The target is a head-tail adaptor protein, possibly a single domain of it. The site is a surface of strands and neighboring loops, mixing charged side chains with small hydrophobic patches, and the design is a helical minibinder of 93 residues. All structures and binding outcomes here are computed predictions, with no assay behind them.

Target sequence: MRTGLLRDTIAIYRTEIIQDDFGGTTNHHRLLTTTRANVGYKTGAREVVCDELVYTYQVTFEVWQYVKIQEHTDYIMYKDKKYRVLSVIPVPAQQKKVIETELINE

Starting binder: SFEDLEEMVKKDRRHKRFLVQIIRRIMMVMRLIMKIKREKDKKLKRKLIAAAKDELQSLIRMLRRRNRRSPSKLIRRIIRYIEMLIRELRRLQ

Here is the predicted structure of the unmutated complex.
């Protein structure tokens, strides 16, 4: 992958469970890494749920192949917005991973 | 059943657009629970359980906030369903 295309910076977080000394557990969002990325394709995606059209905002991120990221457990923070990782697609021939995400509106 | 909740949301006029988003996210977690059940790697399984619980807890917070502003029996029923999913995740740990 060409280095000049990684013009943005993203933070990758992982959700983990922390056990406390009082018999409870809490979720912790651990920063895994801050890394350079290309913010690629942005689109509105649509699906039908309960007979309603649901609109989602999807963004593709490209990172170096060595960047560790997992579907379901990890999310991306970019420009103060949280993105759920939908898929991680390795592209070894280009030394990159393509990360498909959707914006989380809370 | 989940299908009953979907039918109730289809007929709901007051919160429908909000609840449709909630239903979508519940469906995503239900698919993740199926993946958790077949996962052989115990480390990954624990991580997936944590992620599923975090999402369900976020949904409960959203539902409770909405229910305080505009009380709804349907919202409370969806919360109970989500709580059942959280109990299922605890059994898988």
């Amino acid at each position: 992958m060409r280095t000049g295309l990684l013009r943005d910076t993203i933070a990758i977080y992982r959700t983990e469970i922390i056990q406390d000394d009082f018999g409870g557990t809490t979720n912790h969002h651990r920063l895994l890494t801050t890394t350079r990325a290309n913010v690629g394709y942005k689109t509105g995606a649509r699906e039908v749920v309960c007979d309603e059209l649901v609109y989602t905002y999807q963004v593709t991120f490209e990172v170096w192949q060595y960047v560790k990221i997992q579907e379901h457990t990890d999310y991306i923070m970019y420009k103060d917005k949280k993105y759920r990782v939908l898929s991680v697609i390795p592209v070894p021939a280009q030394q990159k991973k393509v990360i498909e995400t959707e914006l989380i509106n809370e | 059943s989940f299908e009953d909740l979907e039918e109730m949301v289809k007929k709901d006029r007051r919160h429908k657009r909000f609840l449709v988003q909630i239903i979508r996210r519940i469906m995503m977690v239900m698919r993740l629970i199926m993946k958790i059940k077949r996962e052989k790697d115990k480390k990954l399984k624990r991580k997936l359980i944590a992620a599923a619980k975090d999402e369900l807890q976020s949904l409960i917070r959203m539902l409770r906030r909405r229910n305080r502003r505009s009380p709804s029996k349907l919202i409370r029923r969806i919360i109970r369903y989500i709580e059942m999913l959280i109990r299922e995740l605890r059994r898988l740990q």

At the start, the binder's first and second helices meet the target around Val49, Cys50 and Glu52. The second continues past target Arg84 and His72, and the third lies along the strands bearing target Thr15 and Asn27. Each candidate is compared with the parent, the best design so far.

The first candidate is Arg24→Gln/Lys53→Glu. Binder Arg24 forms salt bridges with target Glu47 and Glu102, while Lys53 grazes target Thr25 and Asn27. Binding is predicted to be severely impaired. Gln24 hydrogen-bonds to target Glu47 and touches Val49, and Glu53 meets target Ile17. A neutral amide cannot replace a positive charge between two carboxylates, which is a likely cause, though Glu53 may contribute.

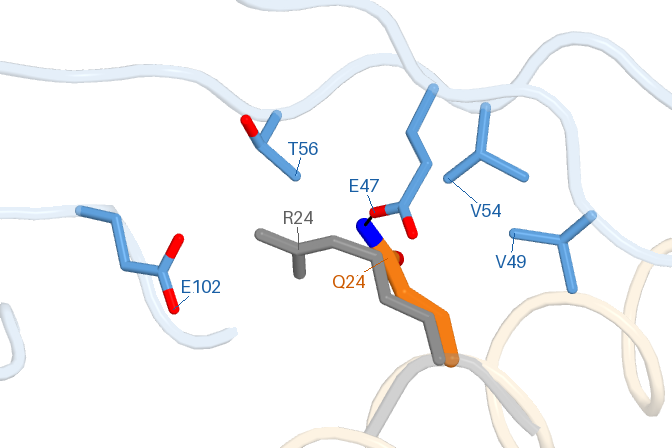
Arg24→Gln near target Glu47, Val49 and Glu102, with the old side chain gray, the new one orange and target residues blue. Here and below, any dashes link polar atoms that lie close in one sampled model; the text follows the consensus of the predictions, so the two can differ.

Glu6→Lys reverses the charge of a first-helix residue resting against target Cys50. With this edit, the binder is expected to bind about as before. Lys6 keeps the contact, suggesting that the side chain's aliphatic stem matters more there than its charge. Elsewhere, binder Asp54 loses touch with target Asn27.

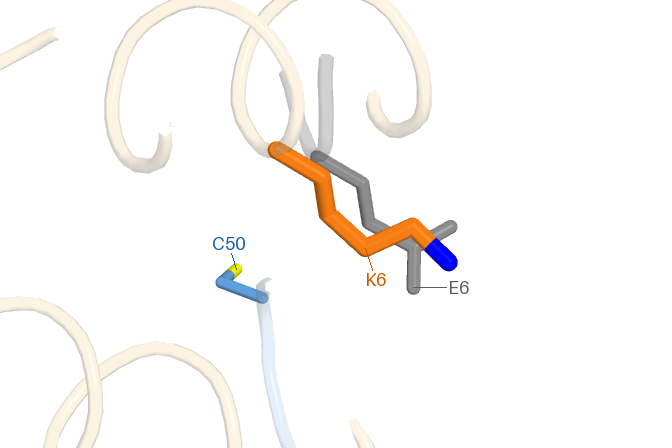
Glu6→Lys beside target Cys50.

Leu5→Ile alters a first-helix residue with no lasting target contact. The edit is predicted to leave binding essentially unchanged. Ile5 also stays clear of the target, as might be expected of a swap between isomers outside the interface.

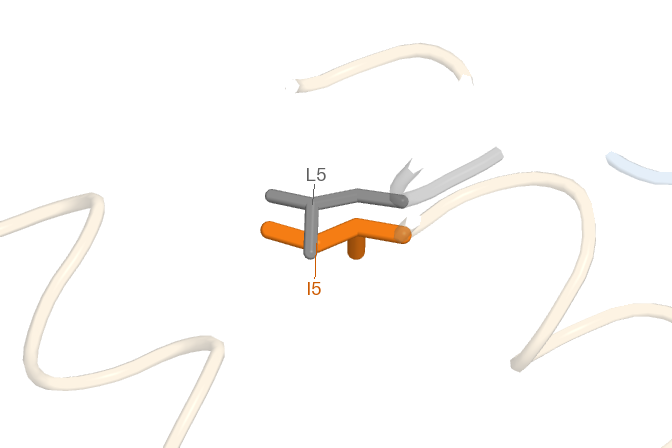
Leu5→Ile, with no target residue close enough to be drawn.

Lys47→Tyr/Asp54→Tyr changes the third helix. Binder Lys47 sits near the like charge of target Arg14, and Asp54 touches target Thr15 and hydrogen-bonds to Asn27 and His29. Following these edits, predicted binding is enhanced. Tyr47 lies against target Arg14, Glu16 and Thr73, while Tyr54 covers target Thr15, Asn27 and His29 and hydrogen-bonds to Lys82. Relief of repulsion and broader aromatic packing could both help, and the pair does not separate them. This candidate becomes the parent.

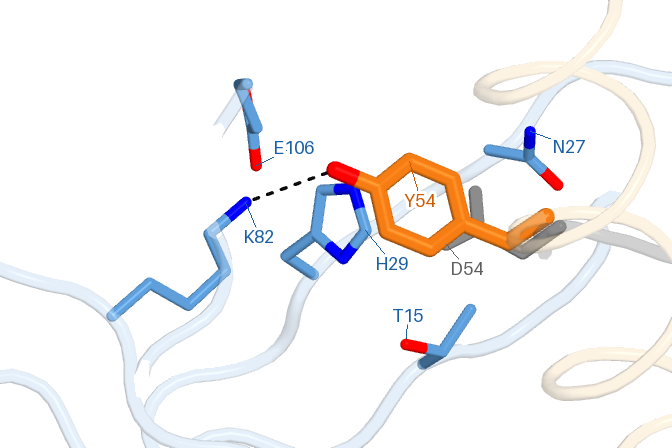
Asp54→Tyr among target Thr15, Asn27, His29 and Lys82.

Next comes Arg25→Ala/Lys35→Glu/Glu55→Phe. Binder Arg25 hydrogen-bonds to the backbone of target Asn105, although it lies near the positive Arg84. Lys35 rests on target His72, and Glu55 forms a salt bridge with target Arg84. The candidate is predicted to be a far looser binder than the parent. It cannot be placed reliably on the target, so its contacts are unknown. Removing both the backbone bond and the salt bridge plausibly outweighs any relief of repulsion.

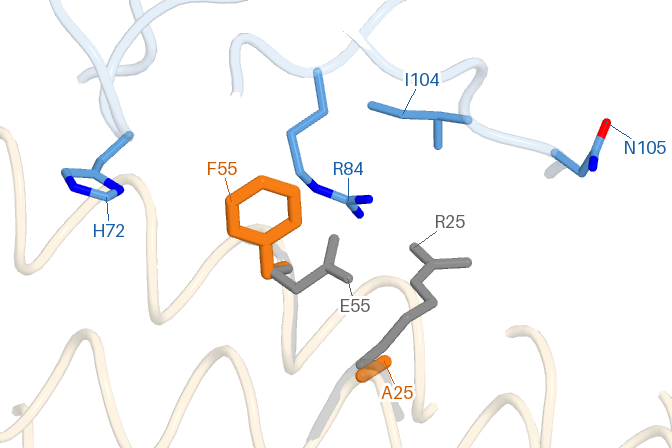
Glu55→Phe and Arg25→Ala laid onto the parent's pose, near target His72, Arg84, Ile104 and Asn105.

In Glu6→Asp/Lys16→Glu/Met28→Ile, the original binder residues respectively touch target Cys50, form a salt bridge with Glu52 and lie against Arg84. The complex is expected to be much looser than the parent's, and again no dependable binding geometry emerges. Glu16 on the binder would face target Glu52 with a like charge. The shorter Asp6 and branched Ile28 might also fit poorly, so the cause remains open.

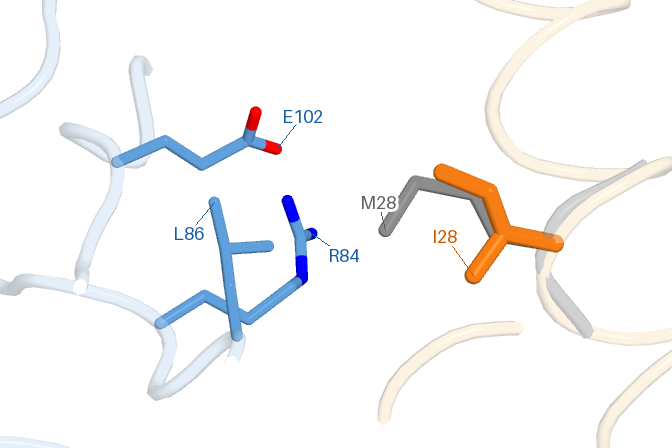
Met28→Ile laid onto the parent's pose, near target Arg84, Leu86 and Glu102.

Ser58→Thr adds a methyl group to a third-helix residue that has no consistent target contact. Predicted binding is about the same. Thr58 reaches target Glu106, but a small contact with the last residue of the chain apparently adds little by itself.

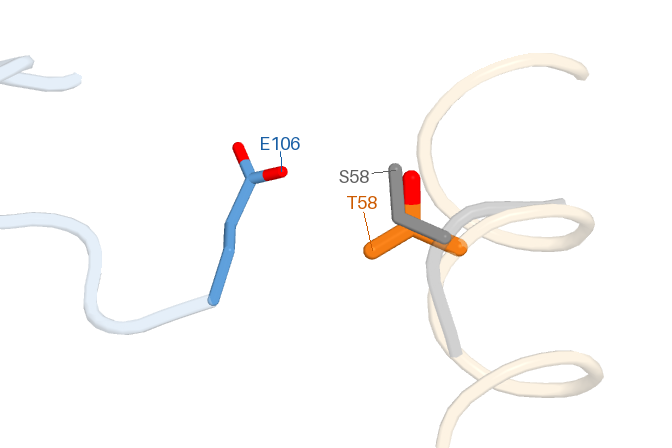
Ser58→Thr beside target Glu106.

Ala50→Val/Tyr54→Trp/Arg65→Gln also falls on the third helix. Binder Ala50 fits against target Thr15, Glu16 and Ile17, Tyr54 hydrogen-bonds to target Lys82, and Arg65 brushes target Glu106. With these edits, the binder is predicted to bind less avidly. Val50 and Trp54 keep their packing partners, but the Lys82 bond disappears and Gln65 makes no stable contact. Target Thr73 gains binder Ala51 as a neighbor while losing Tyr47 and Leu48, so the added bulk may shift the helix.

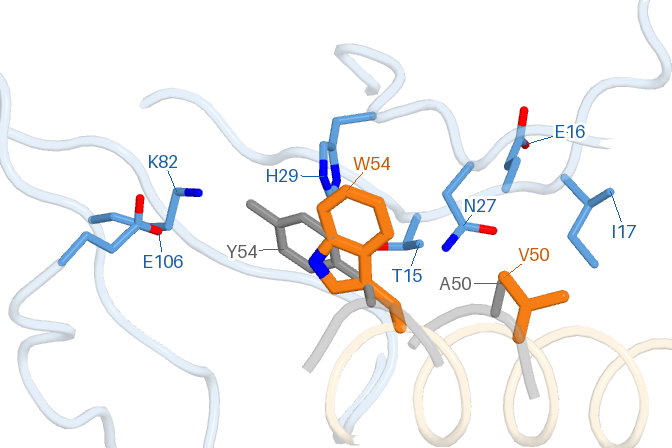
Tyr54→Trp and Ala50→Val near target Thr15, Glu16, Ile17, His29 and Lys82.

Leu5→Ile/Glu6→Lys/Ser58→Thr combines edits already tried separately. Of the old binder residues, only Glu6 has a regular partner, target Cys50. The combination is predicted to make a better binder than the parent. Lys6 keeps that contact, Ile5 remains away from the target and Thr58 only skims target Glu106. The contacts do not explain the gain, though individually negligible effects may add up. All three edits pass into the new parent.

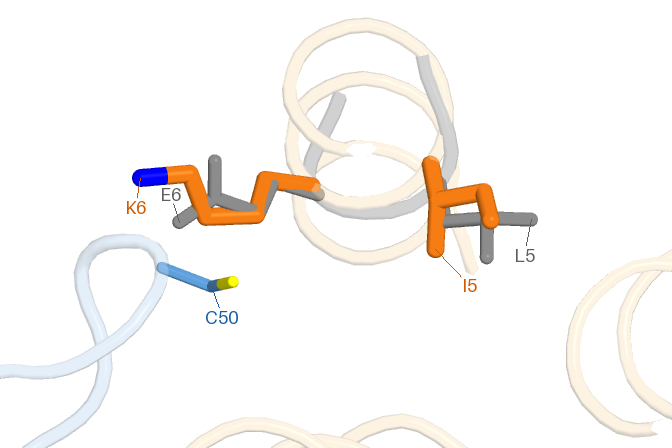
Glu6→Lys and Leu5→Ile, with target Cys50.

Lys16→Met/Arg17→Lys/Gln57→Phe changes residues that make only glancing contacts in this parent: binder Lys16 with target Cys50 and Glu52, Arg17 with Glu52, and Gln57 with Asn27. Following the edits, computed binding is reduced. Met16 and Lys17 remain at the fringe of target Glu52, and Phe57 grazes target Thr25 and Asn27. Binder Lys10 gains a salt bridge with target Asp51. The loss may reflect less positive charge near that acidic stretch, or an aromatic ring left with little to bury against.

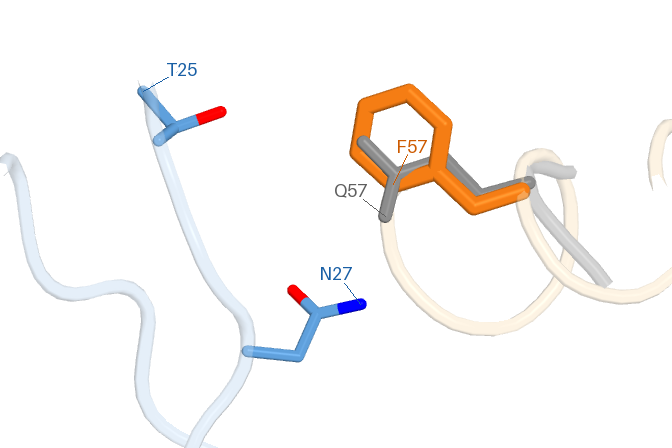
Gln57→Phe near target Thr25 and Asn27.

Leu32→Asn replaces a second-helix residue that sits against target His72. This candidate is expected to be a looser binder than the parent. Asn32 scarcely reaches the histidine, and a new hydrogen bond to it from binder Lys35 does not make up the difference. The ring appears to favor hydrophobic cover at this position, and asparagine is also a poorer helix former than leucine.

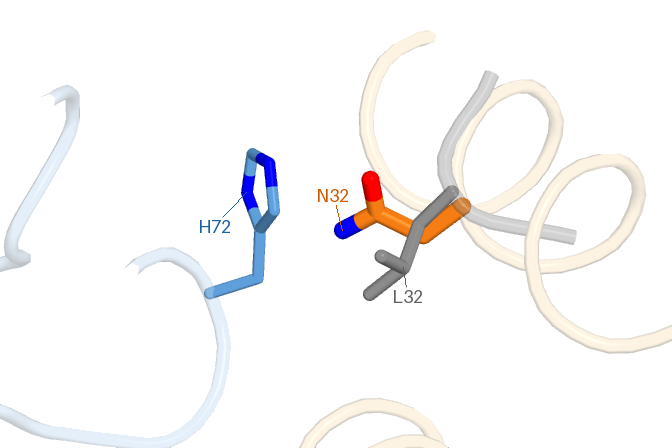
Leu32→Asn beside target His72.

Ala51→Gly removes a third-helix methyl group in light contact with target Thr15, His72 and Thr73. The modelled complex is looser than the parent's. Gly51 keeps only a faint contact with His72. Binder Tyr54 loses target Asn27, although Arg65 gains a hydrogen bond to the backbone of target Glu106. The methyl probably fills a small space, and glycine's flexibility may also weaken the helix.

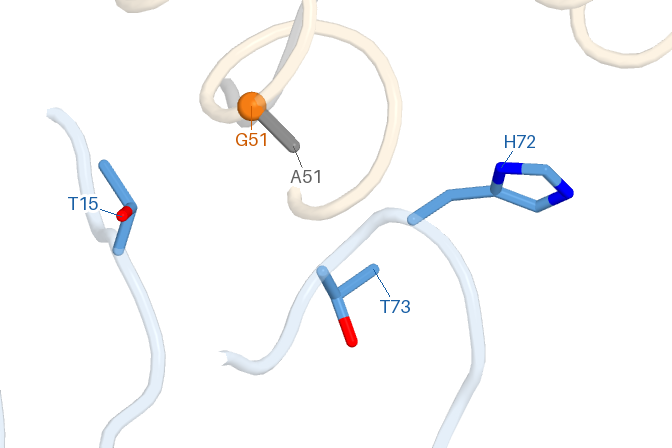
Ala51→Gly near target Thr15, His72 and Thr73.

Gln21→Arg/Tyr54→Asp pairs a second-helix edit with a return to the starting residue at position 54. Binder Gln21 brushes target Val54 and Tyr55, while binder Tyr54 covers target Thr15, Asn27 and His29 and bonds to Lys82. Predicted binding is roughly unchanged. Arg21 lies against target Val54 and hydrogen-bonds to the backbone of Tyr55, and Asp54 touches target Thr15 and bonds to Asn27. Binder Val20 loses target Val54, and Arg25 loses its bond to target Asn105. Gains may cancel losses, or the tyrosine may matter less than its contacts suggest.

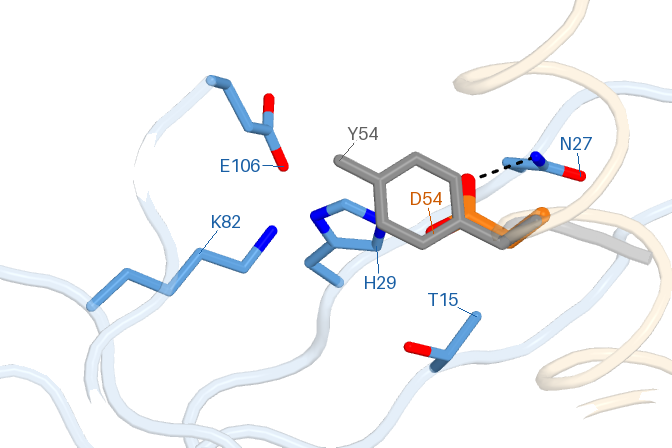
Tyr54→Asp among target Thr15, Asn27, His29 and Lys82.

In Arg17→Gln/Leu44→Phe, binder Arg17 starts at the edge of target Glu52, and Leu44 at the edge of target Gln70 and Thr73. With these edits, the binder is expected to hold the target much as before. Gln17 hydrogen-bonds to Glu52, and Phe44 settles against Gln70 and Thr73. These gains may be offset by binder Lys53 leaving target Ile17 and Tyr54 leaving target Asn27.

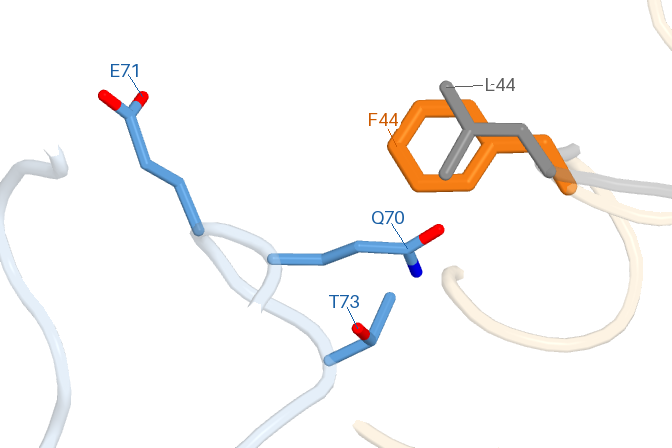
Leu44→Phe near target Gln70, Glu71 and Thr73.

Lys10→Asn/Val20→Arg/Arg25→Thr spans the first two helices. Binder Lys10 touches target Cys50 and Asp51, Val20 nestles against target Val49, Glu52 and Val54, and Arg25 bonds to the backbone of target Asn105. The edits are predicted to leave a far poorer binder, with no trustworthy placement on the target. A long, charged arginine probably fits badly where valine meets valines, but the other edits also remove interacting side chains.

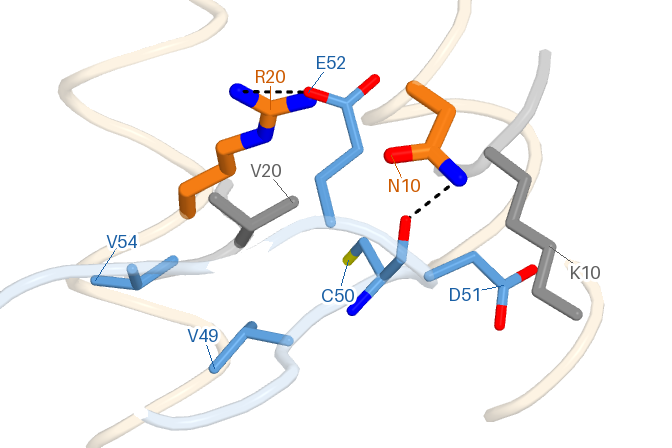
Val20→Arg and Lys10→Asn near target Val49, Cys50, Asp51, Glu52 and Val54.

Lys53→Met changes a third-helix residue that now leans on target Ile17. Following this edit, predicted binding is enhanced. Met53 keeps the contact, and binder Arg65 gains a hydrogen bond to the backbone of target Glu106. Methionine offers similar reach without a charge, which probably suits the hydrophobic isoleucine better. This candidate becomes the parent.

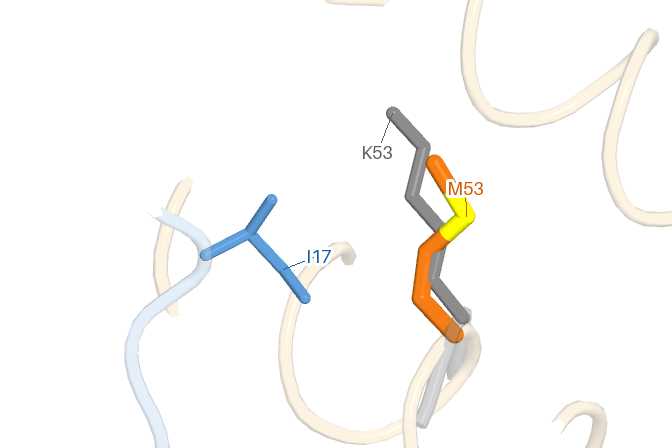
Lys53→Met beside target Ile17.

Met28→Asp/Ala50→Val/Tyr54→Leu follows. Binder Met28 lies against target Arg84, Ala50 against Thr15, Glu16 and Ile17, and Tyr54 against Thr15 and His29, with its bond to Lys82. The candidate is computed to bind far more loosely than the parent. Asp28 forms a salt bridge with target Arg84, and Lys10 gains one with target Asp51. However, Val50 retains only target Ile17, and Leu54 meets target Thr15 and Ile17 with no hydrogen bond. Binder Arg25 and Lys35 also lose their partners, suggesting a wider displacement that the new ion pairs cannot repay.

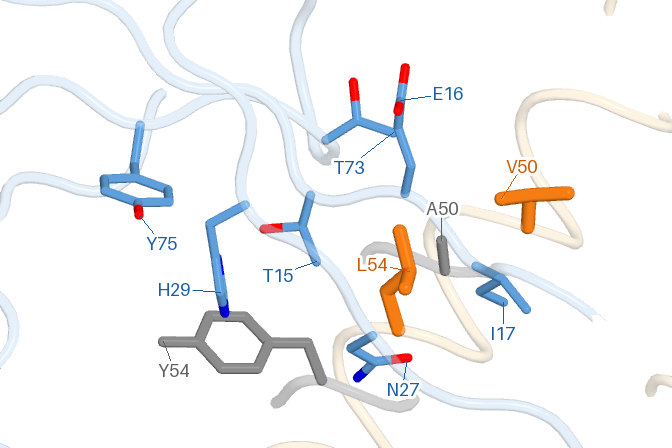
Tyr54→Leu and Ala50→Val near target Thr15, Glu16, Ile17 and His29.

Lys35→Thr/Leu48→Tyr alters binder residues that both touch target His72, with Leu48 also reaching Thr73. The modelled complex is much looser than the parent's. Thr35 has no sustained target contact, while Tyr48 keeps both neighbors. Farther away, binder Arg24 loses target Thr56 and Arg65 loses its bond to target Glu106. Shortening one side chain and enlarging the other may upset the fit around the histidine.

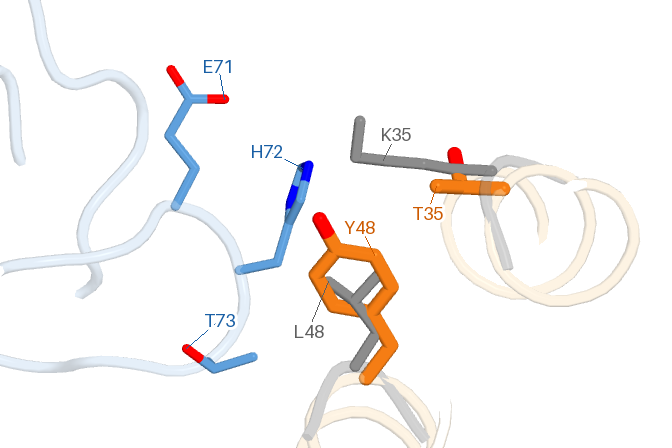
Leu48→Tyr and Lys35→Thr near target Glu71, His72 and Thr73.

The best design overall carries Leu5→Ile/Glu6→Lys/Lys47→Tyr/Lys53→Met/Asp54→Tyr/Ser58→Thr. It is predicted to bind far better than the starting design, and its interface is modelled with confidence.

Final binder: SFEDIKEMVKKDRRHKRFLVQIIRRIMMVMRLIMKIKREKDKKLKRYLIAAAMYELQTLIRMLRRRNRRSPSKLIRRIIRYIEMLIRELRRLQ

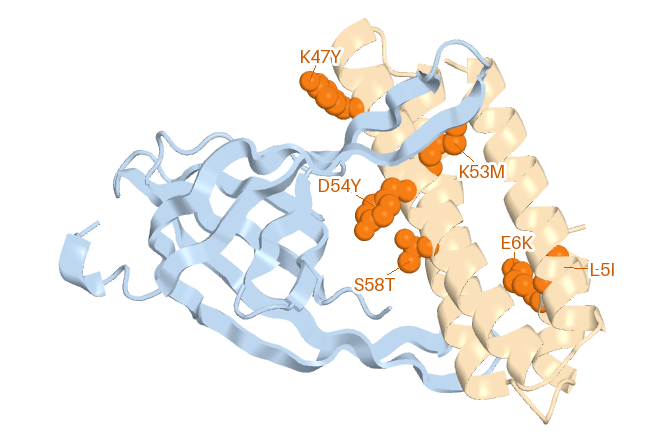
The final complex, with the target pale blue, the binder pale orange and the side chains that differ from the start as orange spheres.

The predictions favor a binder that combines close hydrophobic packing with well-placed charges. Binder Val9, Val20 and Ile23 cover the patch around target Val49 and Cys50. Lys16 pairs with target Glu52, Arg24 with Glu47 and Glu102, and Glu55 with Arg84, while Met28 rests on that arginine and Arg25 bonds to the backbone of target Asn105. Leu32, Lys35 and Leu48 surround target His72. On the third helix, Tyr47 spreads over target Arg14, Glu16 and Thr73 and bonds to Arg30. Position 54 does best with tyrosine or aspartate, both able to hydrogen-bond to the target.

Single edits give the clearest preferences: leucine over asparagine at binder position 32, alanine over glycine at 51, and methionine over lysine at 53. The other cautions rest on combined edits and are less certain. They argue against removing positive charge at 16, 24 or 25, replacing Met28 or Glu55, shortening Lys35, and adding bulk at 20, 48 or 50. Throughout, a new salt bridge or hydrogen bond is no guarantee of better predicted binding when existing packing is lost.